# Reading a nanobody interface through its mutations

The target is a nuclear transport factor 2 family protein from Rhabdothermincola, or possibly one domain of it: MSGPDALARRAAQRYVDAVNDADGERLLALFDEHATLLHPTGRYEGHASIRRFYEEIVFAGRARLRPGRLVAEDRTAMLEFFATSPLADADAAPLRTLDVFTVDGNGAITELVVYYL

The starting nanobody, numbered sequentially along its chain, is: QVQLQESGGGLVQTGGSLRLSCKASGRTLSLIYMAWSRQAPGKQREFVASINMIFGVTYYSGSVKGRFTVSRDNAKETVYLQMNDLKPEDSAVYYCAATTGIDGYDRVEDYDYWGRGTQVTVSS

The two are predicted to dock like this:
């Protein structure tokens, strides 16, 4: 199994694993040096900005991702997931997102777009 | 551009309960934190509680932890402060605040948007 959709699929799967392991260095290594995260809260460009977002929000919040449907074609992967935190109040609704990964020819994430559902 | 409007303040006896609401309007999906602060006469504004708008993580000052609960509606447009076991020292104007900044969950100076406040008065 090879081709650009396999690279994108693998990047999305590795992303979920790195977030769930709270492994910031492994997570950041998945991103191209100049990658962009387009999130409803803002545009985060490059490793320094992306690192701060994951460290201050995602890891500090102890986010736990449960993956859903993953569809990959060409250099794009689209992944649904539910995000929860053990630090949230019992009544907090889970965050459901669609994440769209774009990878380069080496499988590095060049763009991640996050949509709230 | 976010506008915040508090409601639910009033008079209540010691040991009583009160629930505050804060309606956010405008570009609310960009918010990272919403918070409650309070200011009693002659005192500086102090942090009370906040909620991370992305994951719903909550934070409390030590003086209110265990008595107050911050929550939000599913649409992420309204944040609530449930205040239980109220004491006279809880009397203050309560302000709703919000920020798009990632740093500011428990510091009032890091919040960009503020409501006009709602008075809470706890009688002995």
């Amino acid at each position: 199994m090879s081709g650009p959709d396999a690279l994108a699929r693998r990047a999305a799967q590795r992303y979920v694993d790195a977030v769930n392991d709270a492994d910031g260095e492994r997570l950041l290594a998945l991103f191209d040096e100049h990658a962009t995260l387009l999130h409803p809260t803002g545009r985060y460009e490059g490793h320094a900005s992306i690192r701060r977002f994951y460290e201050e929000i995602v890891f500090a919040g102890r986010a736990r991702l449960r993956p859903g449907r993953l569809v990959a074609e060409d250099r794009t992967a689209m992944l649904e997931f539910f995000a929860t935190s053990p630090l949230a109040d019992a009544d907090a609704a889970p965050l459901r997102t669609l994440d769209v990964f774009t990878v380069d020819g080496n499988g590095a994430i060049t763009e991640l777009v996050v949509y709230y559902l | 551009q976010v506008q915040l409007q508090e409601s639910g303040g009033g008079l209540v006896q010691t040991g009583g309960s009160l629930r505050l609401s804060c309606k956010a309007s405008g570009r609310t999906l960009s918010l990272i934190y919403m918070a409650w602060s309070r200011q009693a006469p002659g005192k500086q504004r102090e942090f009370v509680a906040s909620i991370n708008m992305i994951f719903g993580v909550t934070y409390y000052s030590g003086s209110v932890k265990g008595r107050f609960t911050v929550s939000r509606d599913n649409a992420k447009e309204t944040v609530y402060l449930q205040m239980n076991d109220l004491k006279p020292e809880d009397s203050a104007v309560y302000y709703c605040a919000a920020t798009t900044g990632i740093d500011g969950y428990d510091r009032v100076e890091d919040y960009d948007y503020w409501g006009r406040g709602t008075q809470v008065t706890v009688s002995s």

All structures and changes in binding described here are computed predictions, with nothing measured.

## CDR2 and its neighbour CDR1

Are F55E and G56Y, together in the binder's CDR2, likely to strengthen binding? No, they are predicted to weaken it greatly. Binder F55 originally lies against target I57, V58, A63 and A83, while G56 skims target A88 and D89. The candidate cannot be placed reliably on the target. A charge on that nonpolar patch could be responsible, as could a large ring replacing glycine. The starting sequence remains the working design.

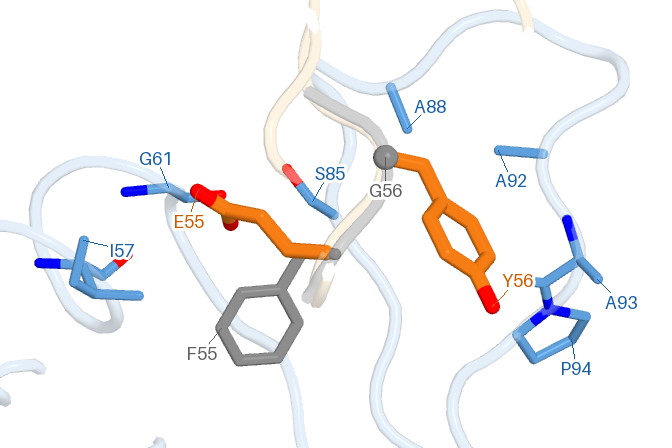
F55E and G56Y laid onto the earlier design's pose near target I57, S85 and A88, with old side chains gray, new ones orange and target residues blue. Each close-up shows one of several predicted models, with close polar atoms joined by dashes; the description keeps to bonds found in a majority of the models.

Does I32V in CDR1 favour binding or disfavour it? The prediction favours it. Both isoleucine and valine rest against T41 in a target loop, so the contacts do not explain the gain. Valine is also branched and nonpolar but has one carbon fewer, and may simply fit better. V32 enters the working design.

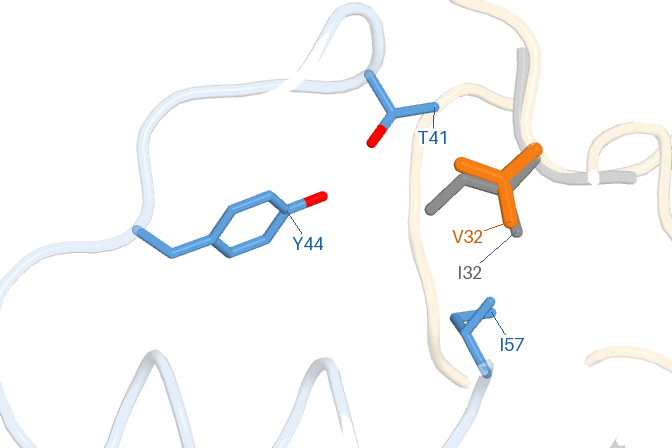
I32V with target T41, Y44 and I57.

Would you expect N52S, I54V and G56N to help this binder engage the target? No, they are predicted to hinder it severely. In the working design, CDR2's N52 grazes target I57, I54 meets target H39, T41 and I57, and G56 lies beside A88 and D89. The candidate has no dependable bound arrangement. Shortening I54 might cost nonpolar contact, and glycine is again replaced, but the effects cannot be separated. All three mutations are dropped.

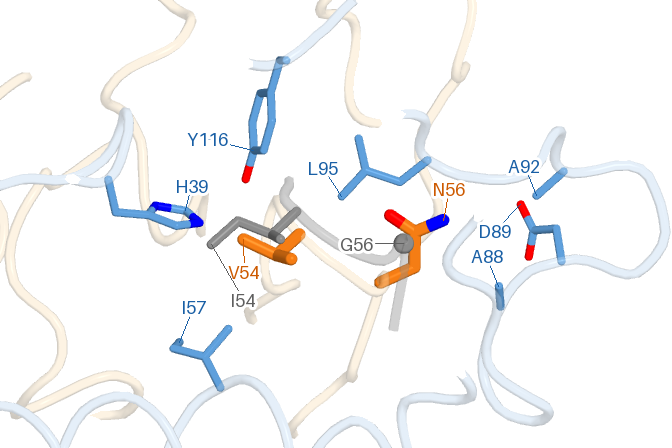
I54V and G56N near target H39, I57, A88 and D89.

## The target's helical face and the loop around D89

Is F55Y in CDR2, combined with I102L and R107N in CDR3, likely to strengthen binding? Yes, a gain is predicted. Y55 keeps the phenylalanine's partners, target I57, V58, A63, A83 and L95. L102 keeps the isoleucine's contacts with the helical R52, F53, E56 and I57, and also reaches Y44 on a target strand. Position 107 has no lasting contact either way.

Elsewhere, binder L29 meets target Y116, and binder D103 is no longer close to the like charge of target E56. Broader nonpolar contact and less repulsion could both help, though no single mutation can be credited. All three are kept.

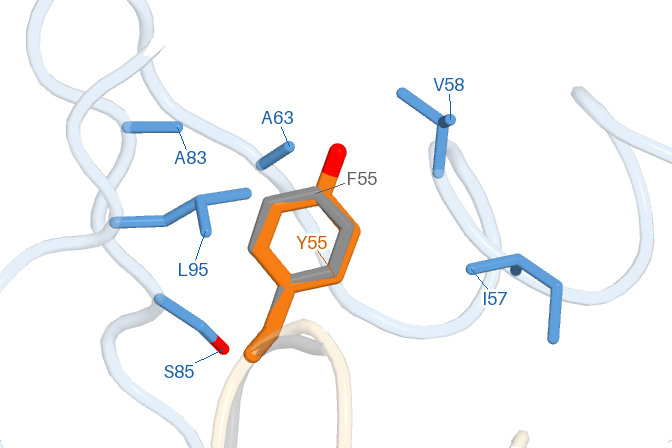
F55Y among target I57, V58, A63, A83, S85 and L95.

Do V57I and T58Y in CDR2 favour binding or disfavour it? They favour it in the model. Binder residue 57 stays against target L87, now with an extra carbon. Where T58 only brushes L87 and D89, Y58 settles against D89. Binder G56 gains a backbone-to-backbone hydrogen bond with D89, and Y55 picks up S85 while leaving A83 and L95. Binder I54 loses target I57. CDR2 seems to seat itself more firmly along the target's S85–D89 loop, and both mutations join the working design.

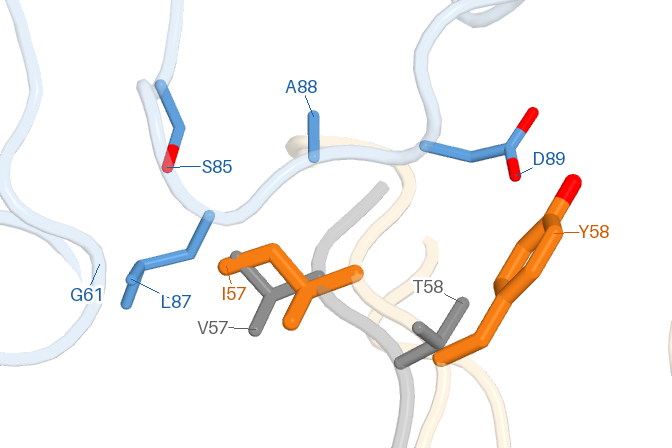
V57I and T58Y beside target S85, L87, A88 and D89.

Would you expect L31F in CDR1 and Y58M in CDR2 to help engagement? No, the computation says they should hinder it. Residue 31 only grazes target T41 with either side chain. M58 still lies against target D89, but the hydrogen bond from binder G56 disappears. New contacts, binder S30 with target P40 (including a backbone hydrogen bond) and binder I54 with target I57, evidently do not compensate. Flexible methionine may support CDR2 less well than a ring, although L31F could contribute. Neither is kept.

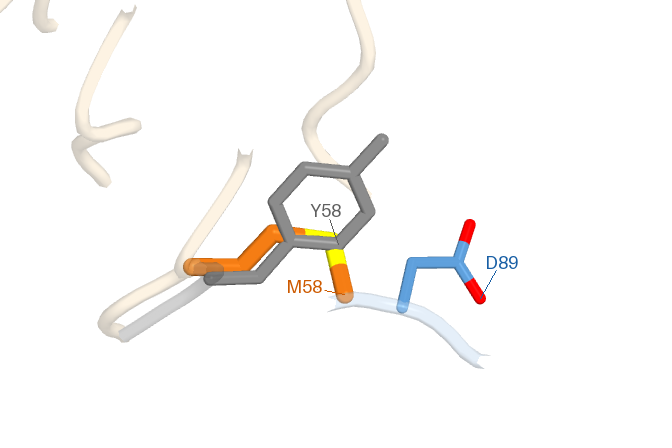
Y58M next to target D89.

## Contacts across the three binder loops

Are the CDR1 mutations S30A and Y33G likely to strengthen binding? No, the predicted loss is large. Residue 30 remains at the fringe of target P40 and T41. Y33 lightly touches target E56 and I57, whereas glycine makes no lasting contact. Binder L102 trades target E56 for Y44, and binder V32 and I54 gain target I57. These shifts hardly explain so large a loss. The tyrosine may help shape the binder's loops, but it is not tested alone. The working design stands.

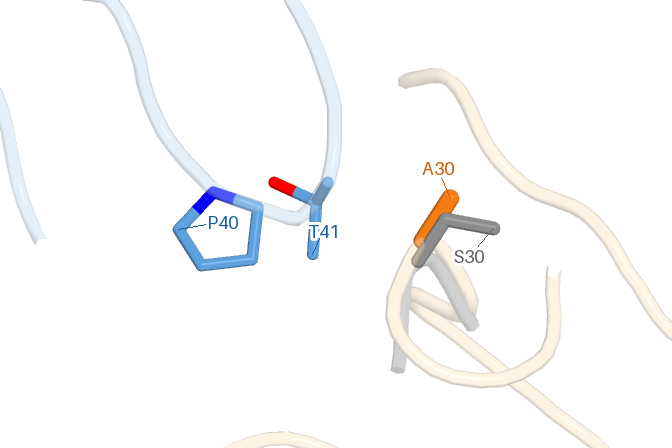
S30A beside target P40 and T41.

Does G56F in CDR2 favour binding or disfavour it? It strongly disfavours it in the prediction. Glycine's backbone hydrogen bond with target D89 is lost, and phenylalanine offers only glancing contact with A88, D89 and A92. Glycine takes little room and allows backbone angles that other residues resist, which probably lets the two chains approach closely. That reading also fits the candidates carrying tyrosine or asparagine here. G56 stays.

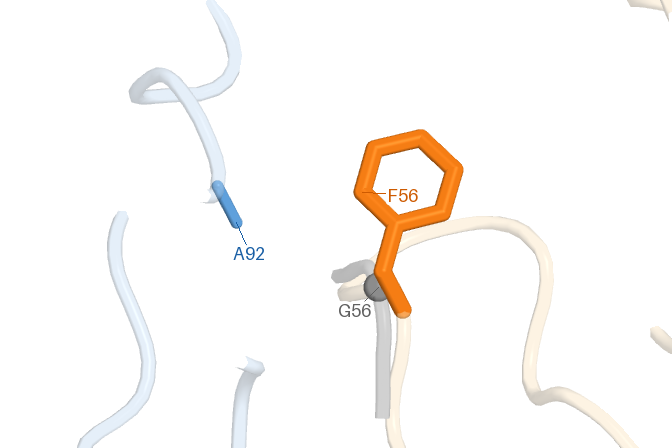
G56F near target A92.

Would you expect L102Q in CDR3 to help the binder engage? No, it is expected to be a major hindrance. Leucine nestles among target R52, F53, E56 and I57, but with glutamine no trustworthy complex emerges. Despite its two charged residues, this site probably wants a nonpolar partner for F53, I57 and the carbon stems of R52 and E56. L102 is retained.

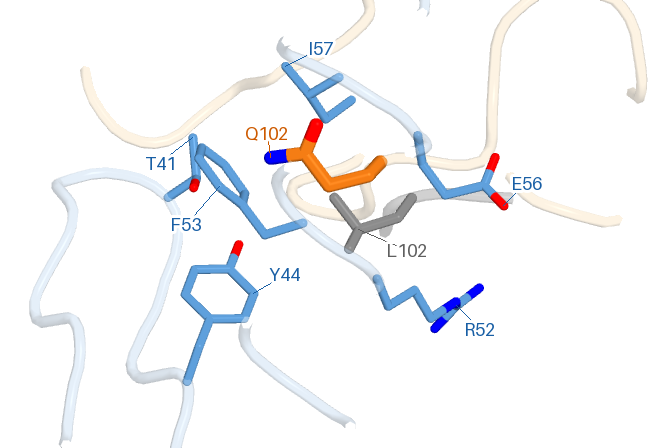
L102Q laid onto the earlier design's pose, among target Y44, R52, F53, E56 and I57.

Are S30G and L31R in CDR1, with L102M in CDR3, likely to strengthen binding? No, predicted binding is far weaker. S30 and L31 make only light contact around target T41, and L102 occupies the helical site. After mutation, the binder's placement is uncertain. Methionine is nonpolar but lacks the branching of leucine and isoleucine, which might matter. So might the added flexibility and charge in CDR1. The candidate is set aside.

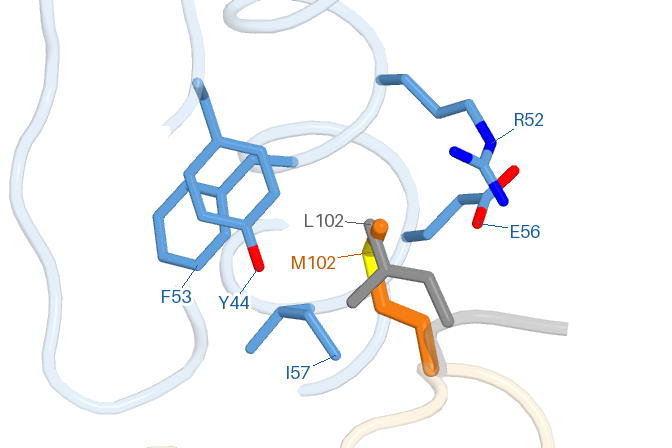
L102M with target Y44, R52, F53, E56 and I57.

## Around target L87, Y116 and T41

Does I57K in the binder's CDR2 favour binding or disfavour it? The model disfavours it. Lysine still contacts target L87, but nearby Y55 loses target V58, A63 and S85 while gaining G61. Binder I54 gains target I57, and L102 gains Y44. The long, charged side chain appears to preserve its own contact while unsettling the aromatic ring two residues away. Isoleucine remains.

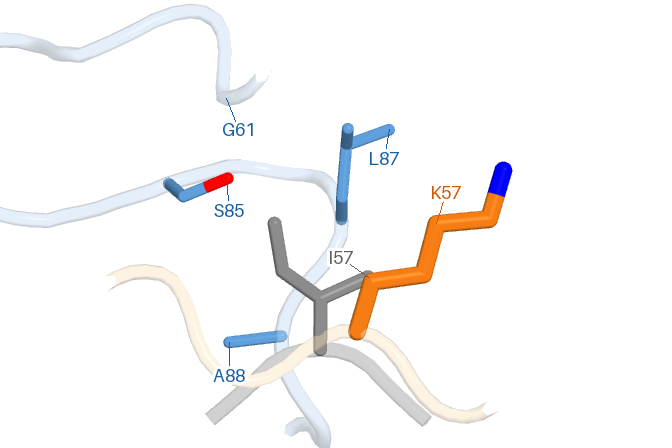
Binder I57K near target G61, S85, L87 and A88.

Would you expect L29Q in CDR1 to help engagement? Predicted engagement seems unaffected. Leucine and glutamine both lie against Y116 on a target strand. The same swap is costly at binder position 102, so this contact presumably depends less on a nonpolar side chain. With no clear gain, the working design keeps L29.

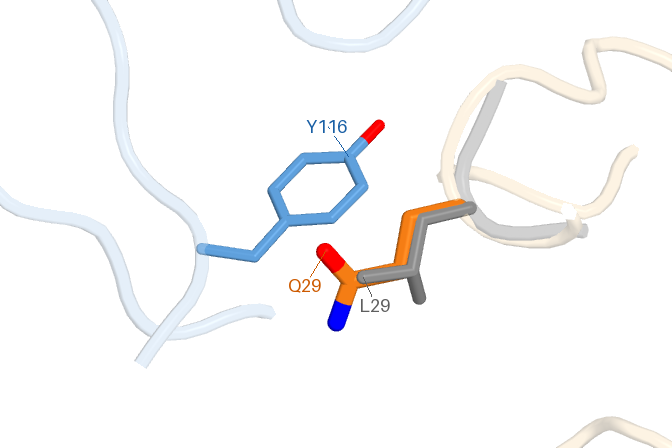
L29Q against target Y116.

Is I57V, which restores the binder's original CDR2 residue, likely to strengthen binding? No, it is predicted to weaken it. Valine still reaches target L87, and binder V32 gains target I57. However, the contact of Y55 with S85 and the hydrogen bond of G56 with D89 both vanish. These are the two interactions that arrive with V57I and T58Y. Since Y58 is still present, isoleucine has a benefit of its own, probably by positioning the loop. It stays.

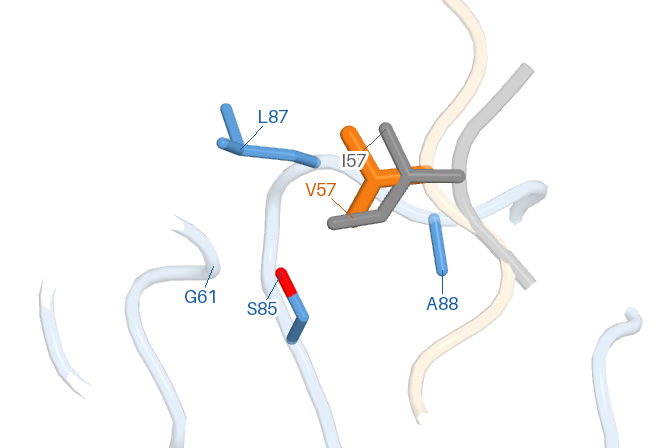
Binder I57V near target G61, S85, L87 and A88.

Do S30Y in CDR1 and Y55W in CDR2 favour binding or disfavour it? They are computed to disfavour it heavily. Y30, like serine, only skims target P40 and T41. W55 keeps target A63 and S85, adds A83 and T84, and hydrogen bonds to the backbone of target I57, but gives up the tyrosine's close fit against I57 and V58. Binder I54 gains target I57. The larger ring may sit poorly despite its new partners, or Y30 may disturb CDR1. Neither mutation is adopted.

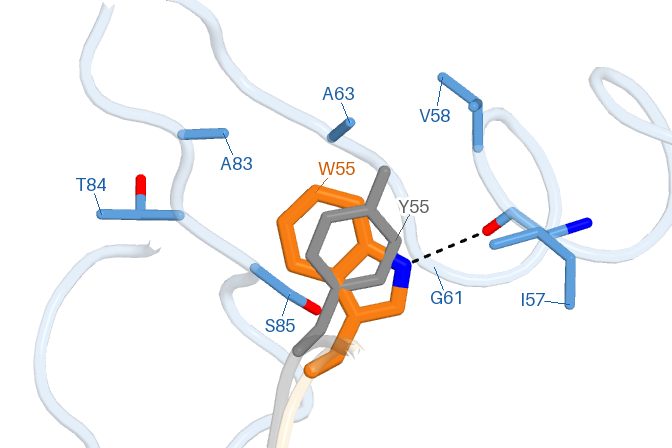
Y55W among target I57, V58, A63, A83, T84 and S85.

Would you expect V32T and Y33R in CDR1 to help engagement? No, the model has them hindering it greatly. T32 keeps target T41 and adds target I57, R33 grazes target E56 and I57 as tyrosine does, and binder L102 gains Y44. The contacts do not account for the loss. Both mutations add polarity near the target's nonpolar I57, and this candidate, like the one with Y33G, removes an aromatic ring that may support the loops. The working design is unchanged.

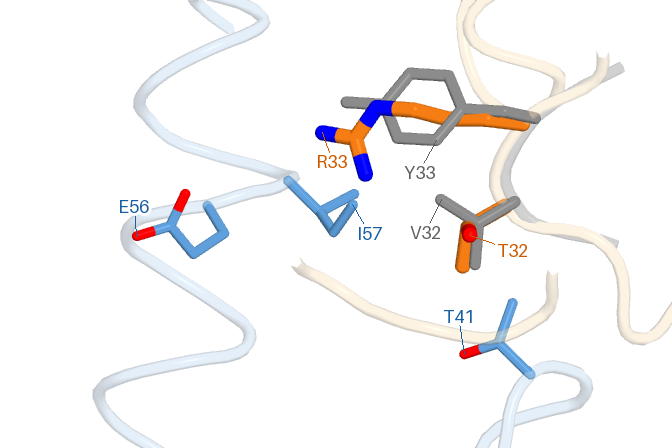
V32T and Y33R beside target T41, E56 and I57.

## The assembled interface

The best design carries I32V, F55Y, V57I, T58Y, I102L and R107N. It is predicted to bind far better than the starting nanobody, with a confidently modelled interface.

Its sequence is: QVQLQESGGGLVQTGGSLRLSCKASGRTLSLVYMAWSRQAPGKQREFVASINMIYGIYYYSGSVKGRFTVSRDNAKETVYLQMNDLKPEDSAVYYCAATTGLDGYDNVEDYDYWGRGTQVTVSS

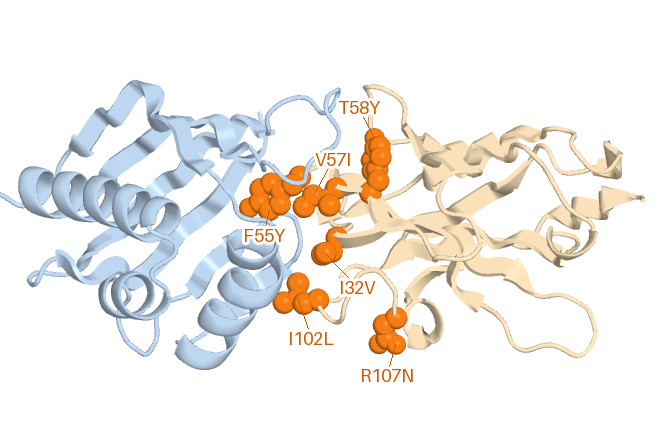
The whole final complex, with the target pale blue, the binder pale orange and side chains that differ from the start as orange spheres.

Along CDR2, the predictions favour Y55 against target I57, V58, A63 and S85, glycine at 56 for the backbone hydrogen bond with D89, and isoleucine at 57 against L87. Y58 accompanies them, resting on D89. In CDR3, they favour a branched, nonpolar residue such as leucine at 102 against target R52, F53, E56 and I57, with binder D103 forming a salt bridge to R52. Target T41 is met by the nonpolar I54 and V32, with valine preferred to isoleucine at 32. Position 29 accepts leucine or glutamine against Y116.

The clearest changes to avoid in the binder are bulk at 56, a polar residue at 102, and lysine or valine at 57. Replacing Y33, or putting glutamate or tryptophan at 55, also looks risky, though that evidence comes only from combined mutations. Above all, the predictions favour side chains that keep CDR2 seated against the target's S85–D89 loop while CDR3 covers its helical face.